# A helical minibinder against a bacterial GP-PDE domain

The target is a bacterial protein containing a GP-PDE (glycerophosphodiester phosphodiesterase) domain.

Target sequence: MNLKKLLFASALSIAAYGTVQAQNTQVIAHRGFWKTDGSAQNSVAALVKADSINCYGSEFDVWLTADNKLIVDHDGVFKGVRMETSTKKECTSIILDNGENLPTLKQYLDKAKQLKTRLILELKAHKTPEQETRAVEQIVKMIKKMGLTDRTEYITFSRHACKEFIRLAPKGTPVYYLEGDLSPKELKEWGCAGPDYHFNVFKKHPEWIKECHDLGMKVNAWTVNDAKDMEWLIGEGVDFITTNEPVLLQEILKKK

The 63-residue starting minibinder: MALPPDLEAHLREVFEANGAEVPDELTPAKARAILAELLAELGSSDKPEGQILRSLTRRVDRV

Computed backbone of the complex, before any changes:
Amino acid sequence: MNLKKLLFASALSIAAYGTVQAQNTQVIAHRGFWKTDGSAQNSVAALVKADSINCYGSEFDVWLTADNKLIVDHDGVFKGVRMETSTKKECTSIILDNGENLPTLKQYLDKAKQLKTRLILELKAHKTPEQETRAVEQIVKMIKKMGLTDRTEYITFSRHACKEFIRLAPKGTPVYYLEGDLSPKELKEWGCAGPDYHFNVFKKHPEWIKECHDLGMKVNAWTVNDAKDMEWLIGEGVDFITTNEPVLLQEILKKK
Amino acid sequence: MALPPDLEAHLREVFEANGAEVPDELTPAKARAILAELLAELGSSDKPEGQILRSLTRRVDRV
């Protein structure tokens, strides 16, 4: 009788501790909060709306133009304009679905200075490593000059750009790798803050989330839009979920 | 002209996951052709495969 009660109490303590760890997952709005009135992907409004619902961070995508200016867009080609081979003027003449002009990085960050949400900046992979180094140099300089260093995290699919952010950003700036083809030990060796991987990579390597934590790294999963996948990743203890459904994720986290 | 071994392994995994036939010898030119076919099949999809395939295209182009 007493031994059975002791074992039950010990099991309860372990379960309670595990549940507390699962409650730490934070919300990142993918391309901002764009699935709402007056918003569009990667728009200034999407950033404002992600902040207004208290997301941990708002993710956005950055290109270097042919005239070496920084602009915000995901696909690199939009309405017939290829960002890498066009001027800033050509890129920013595009009208987004919400009526905004496609923003420069400076215009985007000018608004961000008035907000609290963290800035999850993705530098897109460019044709050459030299373009990526130039972009990283300009980005880090602009973020520092605008006083945003402590609110900014960097993500990229490019191994070269990833290493350049780690080299050039102030010490302690979080840099995450997106491609999915590096182990936790390799990420740690590079100096990454952790993986920012498609959630299927963690289904294939379920041990990697714990391995990252044991190495002192944080784990982000993208792009997670279904409640079932959100619940699984929260239960596995991921630190961040990047999603097109930030309100749904917030509701799920409230119920945990 | 050969693919770096780690890039080749990653390409083979991605190609197999997308149902593409992978030749025994995977040169940069063959990898680029398979990537182009897979991207054409995706169209304007927001699926994560598009982002990964575009990233791999940049890596192959740099070989």

The site is built largely from loops, with the target's aromatic His74, Phe157 and Trp222 among charged residues such as Arg31, Arg159 and Glu179. The binder meets it with helix 3, the preceding loop and part of helix 1. All structures and binding changes here are computed predictions, not observations. Each trial mutates the incumbent, the best design so far, and is compared with it.

## Helices 1 and 3 along the target's loops

Trial 1 combines p.His10Arg and p.Gln51Glu, and predicted affinity falls sharply. In the incumbent, His10 on helix 1 hydrogen-bonds to target Glu179, and Gln51 on helix 3 to target His74. The variant cannot be placed reliably, so neither mutation can be singled out.

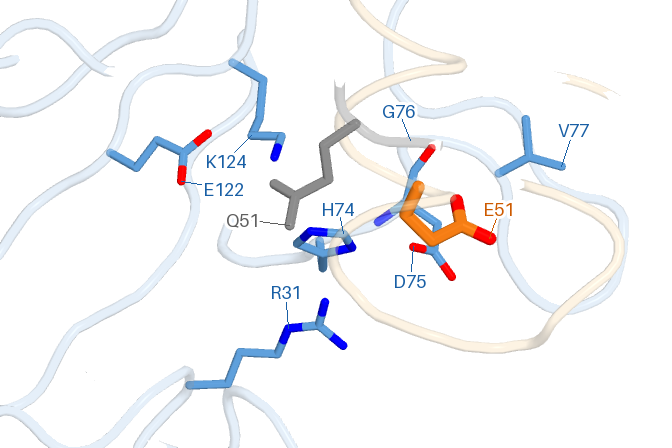
p.Gln51Glu overlaid on the earlier pose near target His74, Glu122 and Lys124, with the old side chain gray, the new orange and the target blue. These views use one predicted model apiece and draw its polar contacts as dashes; the text follows the consensus of the predictions, so the two can differ.

In trial 2, the p.Leu56Asn form is predicted to perform far worse than the incumbent. Leu56 only grazes target Glu179, yet the variant has no dependable pose. Perhaps the leucine supports helix 3 itself; its target contact explains little.

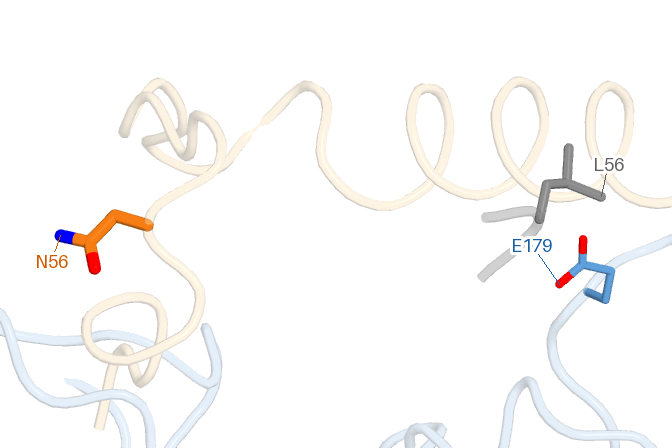
p.Leu56Asn overlaid on the earlier pose beside target Glu179.

Trial 3 pairs p.Gln51Asp with p.Ser55Asn: greatly improved predicted binding, and both are carried forward. Asp51 keeps the contacts with target His74 and Phe157 and adds a salt bridge to target Lys124. Asn55, like the serine, lies against target Phe157 and bonds to Glu179, but also reaches the Phe157 backbone. Together these gains seem to outweigh binder Arg59 losing its salt bridge to target Glu179.

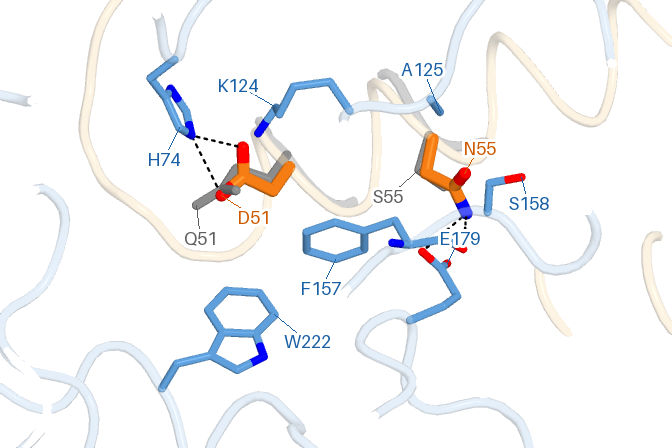
p.Gln51Asp and p.Ser55Asn among target His74, Lys124, Phe157 and Glu179.

For trial 4, p.Asn55Ala with p.Arg58Val, the computed change in binding is a large decrease. Ala55 still touches target Phe157 but forfeits the asparagine's hydrogen bonds. Further along helix 3, Val58 retains target Ala125 while losing the salt bridge to Glu84 and the packing against His126 and Lys127. Either mutation could contribute.

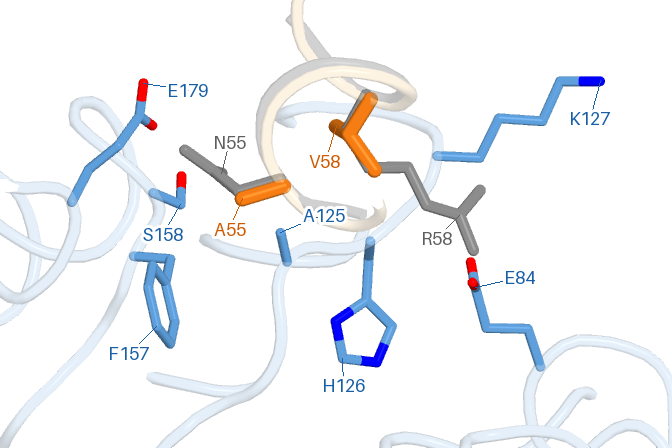
p.Asn55Ala and p.Arg58Val with target Glu84, Ala125, Phe157 and Glu179.

Trial 5 brings p.Asp51Glu and p.Ile52Gln, which greatly weaken the modelled interaction. The first lengthens the acid paired with target Lys124; the second puts a polar amide where isoleucine rests on target Trp222. Either might disturb the fit, but there is no trustworthy pose to inspect.

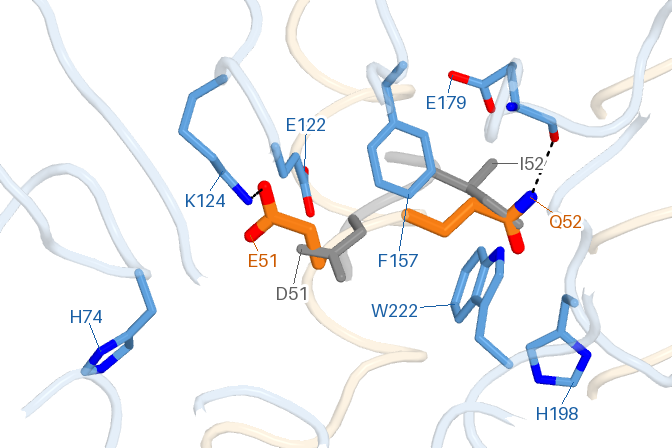
p.Asp51Glu and p.Ile52Gln with target His74, Lys124 and Trp222.

With p.His10Asn and p.Arg62Gly in trial 6, affinity is expected to drop steeply. The incumbent's Arg62 bonds to the target's His126 backbone, lies against Pro129 and pairs with Glu132. Glycine has no side chain for this, and Asn10 may fall short of target Glu179, though the variant's placement is uncertain.

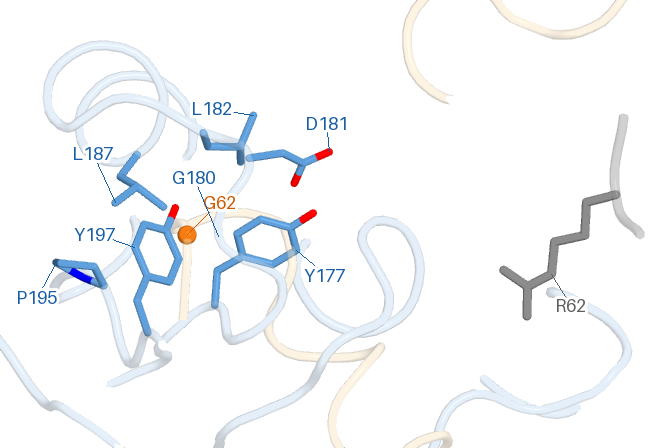
p.Arg62Gly overlaid on the earlier pose, with target Tyr177, Asp181 and Tyr197 drawn.

Trial 7's variant, carrying p.His10Arg and p.Asp51Glu, is predicted to bind less well than the incumbent. Binder Arg10 and Arg59 both gain salt bridges to target Glu179. Glu51 preserves the aspartate's contacts but lies near target Glu122. The longer acid may fit less comfortably, although the cost cannot be assigned to it alone.

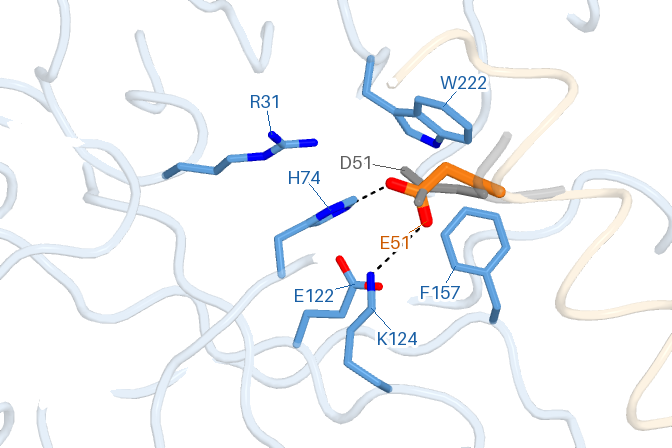
p.Asp51Glu among target His74, Glu122, Lys124 and Phe157.

Trial 8 tries p.Asp51Pro with p.Ile52Leu: much poorer predicted binding. No reliable complex emerges. Proline removes the charge facing target Lys124 and may distort helix 3, while leucine changes the shape offered to target Trp222.

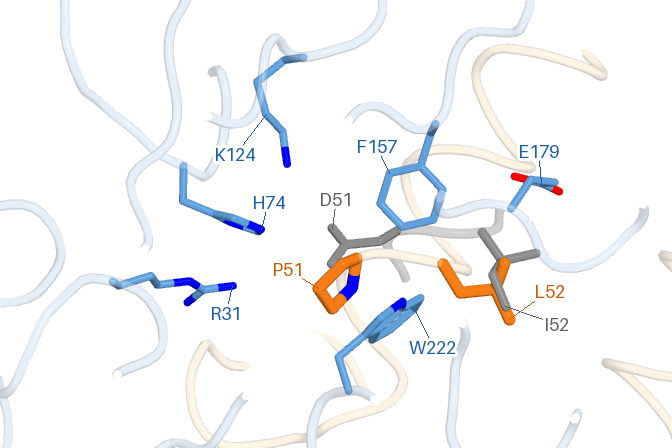
p.Asp51Pro and p.Ile52Leu with target Lys124, Phe157 and Trp222.

For p.His10Arg with p.Arg58Val, trial 9, the prediction is a large decrease in binding. The mutations replace the histidine at target Glu179 and the arginine paired with target Glu84. Disturbing both helices may be too much, but the pose is too uncertain to say.

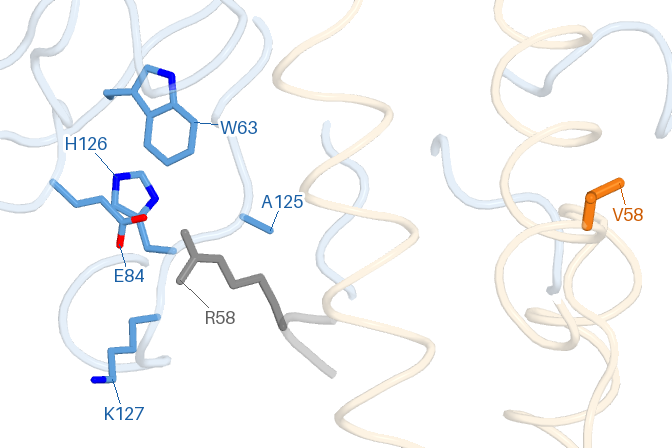
p.Arg58Val overlaid on the earlier pose near target Glu84, Ala125 and His126.

## Helix 1, the binder's loop and the flank of helix 3

Trial 10 makes p.Asn18Phe, which strengthens the predicted interaction and is kept. Neither side chain at this helix 1 position holds a steady contact with the target. Elsewhere, binder Glu49 gains a hydrogen bond and packing with target His198, which binder Pro48 leaves. The effect is presumably indirect, perhaps through the binder's own packing.

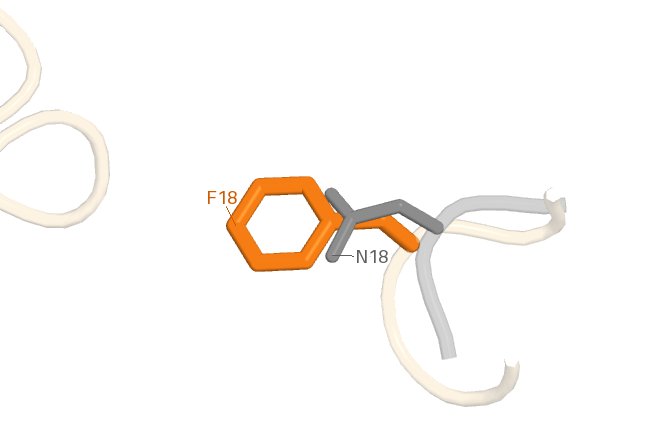
p.Asn18Phe, with no target residue near enough to draw.

With p.Ser45Asn and p.Arg58Leu in trial 11, affinity is expected to increase, and both join the incumbent. In the loop, residue 45 trades a hydrogen bond to target Asp75 for one from its backbone to target His74. Binder Asp46 likewise gains a backbone bond to target Arg31 while releasing target Gln41. Leu58 keeps only target Ala125, and binder Arg62 exchanges target Glu132 for the Lys127 backbone. Better seating of the loop may offset the lost salt bridges, but neither mutation is tested alone.

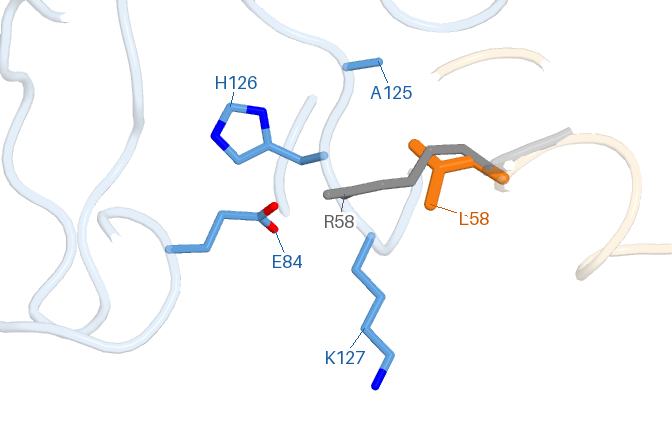
p.Arg58Leu beside target Glu84, Ala125, His126 and Lys127.

In trial 12, the p.His10Arg form is predicted to perform worse than the incumbent. Histidine hydrogen-bonds to target Glu179 and packs against it; arginine gives up that packing for a salt bridge and a bond to its backbone. With the mutation now isolated, I infer that the ring's fit matters more than added charge.

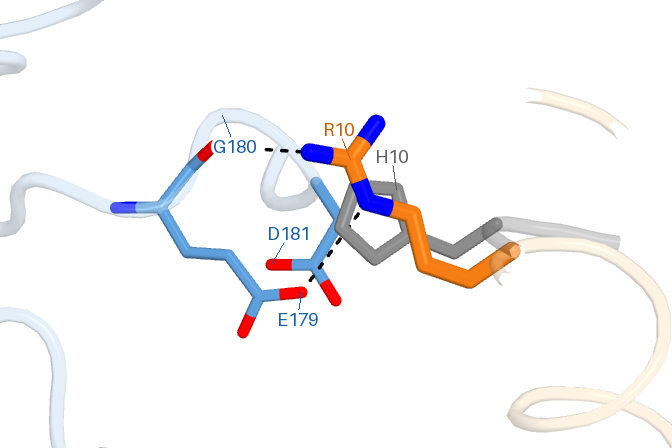
p.His10Arg beside target Glu179, Gly180 and Asp181.

Trial 13 couples p.Asp46Met with p.Ile52Val: poorer predicted binding. Met46 loses the backbone bond to target Arg31 and only brushes that region, while Val52 meets target Trp222 with a smaller side chain. New contacts from binder Arg54 and Arg62 apparently do not compensate.

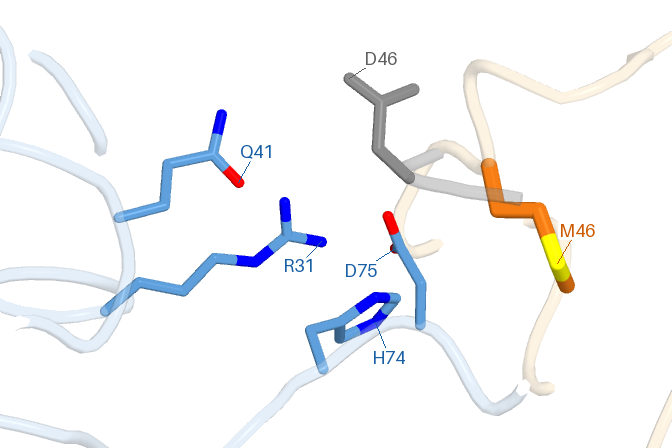
p.Asp46Met near target Arg31, Gln41, His74 and Asp75.

## The start of helix 3 at target Trp222

For trial 14, p.Pro48Val with p.Glu49Trp, computed binding shows a large decrease. Pro48 sits against target His30 and Trp222, whereas valine meets His198 and Trp222. Trp49 loses the glutamate's hold on target His198 and finds no steady replacement. The binder's loop also loses its backbone bonds to target His74 and Arg31.

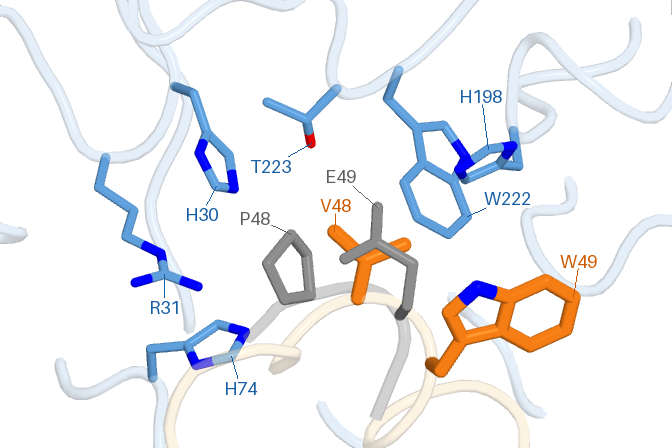
p.Pro48Val and p.Glu49Trp with target His30, His198 and Trp222.

Trial 15 makes p.Pro48Phe alone, which greatly weakens the modelled interaction. Phenylalanine still contacts target His30 and Trp222, yet the backbone bonds from binder Asn45 and Asp46 disappear again. This suggests that proline contributes backbone geometry as well as surface.

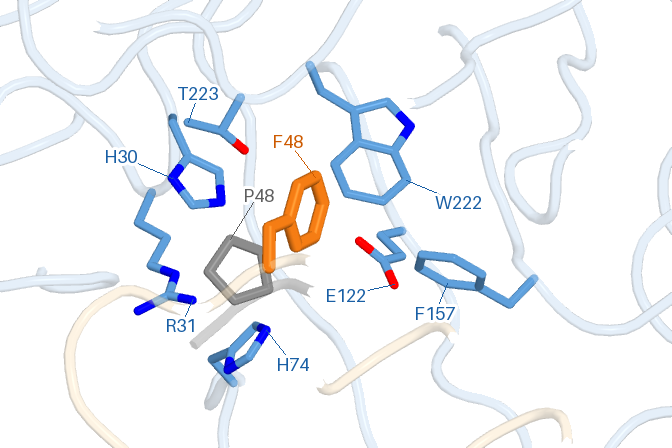
p.Pro48Phe among target His30, Arg31, His74 and Trp222.

With p.Pro48Ile in trial 16, affinity is expected to fall steeply. Isoleucine lies against target Trp222 and Thr223, binder Glu49 loses its hydrogen bond to target His198, and the same loop bonds go. All three replacements share that last loss, so proline's constrained ring probably positions the loop.

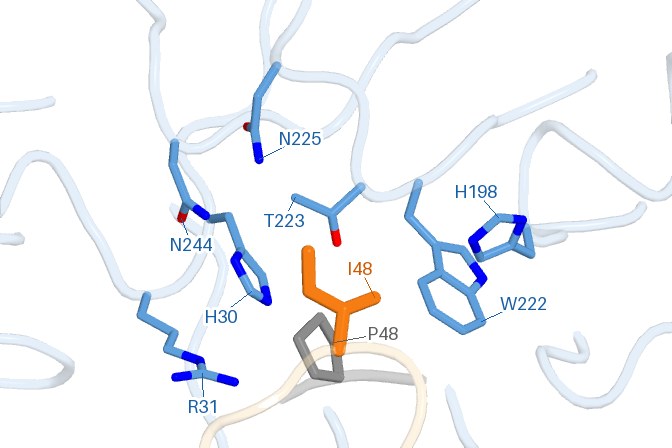
p.Pro48Ile among target His30, His198, Trp222 and Thr223.

## Helix 3 across target Phe157

Trial 17 joins p.Asp51Asn and p.Arg62Leu: far poorer predicted binding. Asparagine cannot form the salt bridge to target Lys124, and leucine cannot replace arginine's hydrogen bonds to the target's His126 and Lys127 backbone. Without a credible pose, both explanations remain tentative.

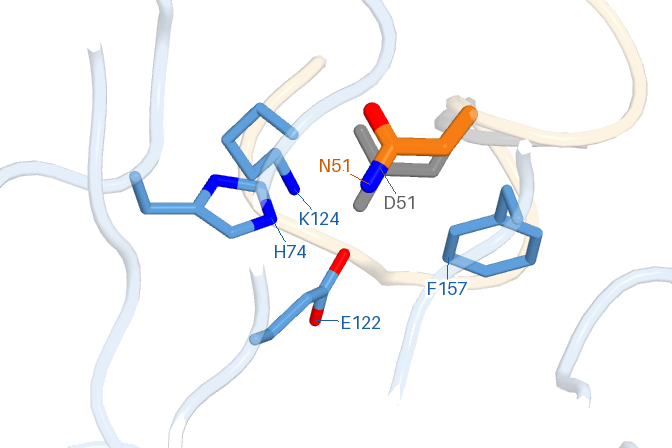
p.Asp51Asn with target His74, Glu122, Lys124 and Phe157.

For p.Asn55Tyr in trial 18, the predicted change in binding is a large decrease. Tyrosine spreads over target Ala125, Phe157, Ser158 and Glu179 and bonds to the Arg159 backbone, but loses the hydrogen bonds to Phe157 and Glu179. Alanine also lacks these and serine makes only the latter, so a compact polar fit seems preferable to bulk.

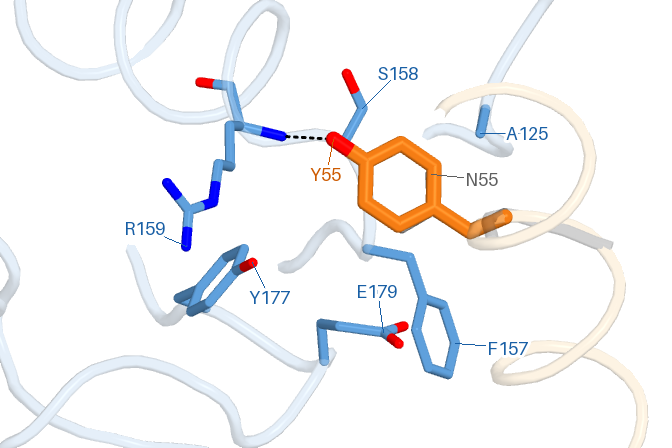
p.Asn55Tyr among target Phe157, Ser158, Arg159 and Glu179.

## The interface as a whole

The best design is the incumbent from trial 11, carrying p.Asn18Phe, p.Ser45Asn, p.Gln51Asp, p.Ser55Asn and p.Arg58Leu. It is predicted to bind far better than the start, with a confidently modelled interface.

Final sequence: MALPPDLEAHLREVFEAFGAEVPDELTPAKARAILAELLAELGSNDKPEGDILRNLTLRVDRV

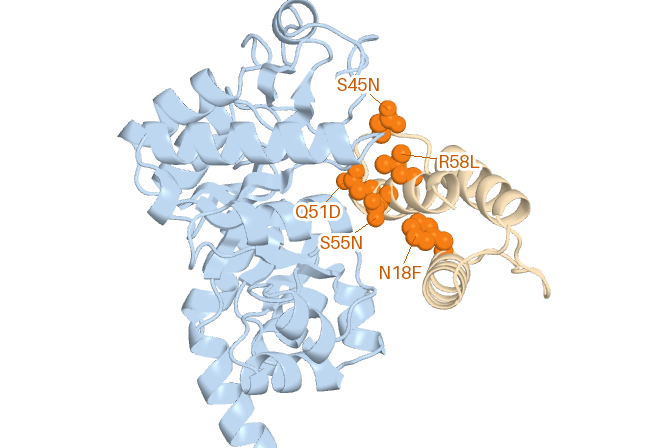
The final complex, with the target pale blue, the binder pale orange and side chains that differ from the start as orange spheres.

The predictions favor short polar side chains on helix 3: Asp51 toward target His74 and Lys124, despite nearby Glu122, and Asn55 toward target Phe157 and Glu179. They favor Pro48 and the hydrophobic Ile52 against target Trp222, with Asn45 and Asp46 presenting the loop backbone to target His74 and Arg31. On helix 1 they prefer histidine at 10 and, apparently indirectly, phenylalanine at 18. Leucine serves at 58, while Arg62 reaches the target backbone. The evidence at binder positions 45, 46, 51, 52, 58 and 62 comes only from paired mutations.

The predictions argue against replacing Pro48, putting a bulky ring at 55, swapping Leu56 for a small polar residue, and lengthening or neutralizing Asp51. Nor do they reward salt bridges for their own sake: Arg10 adds one and still lowers predicted affinity.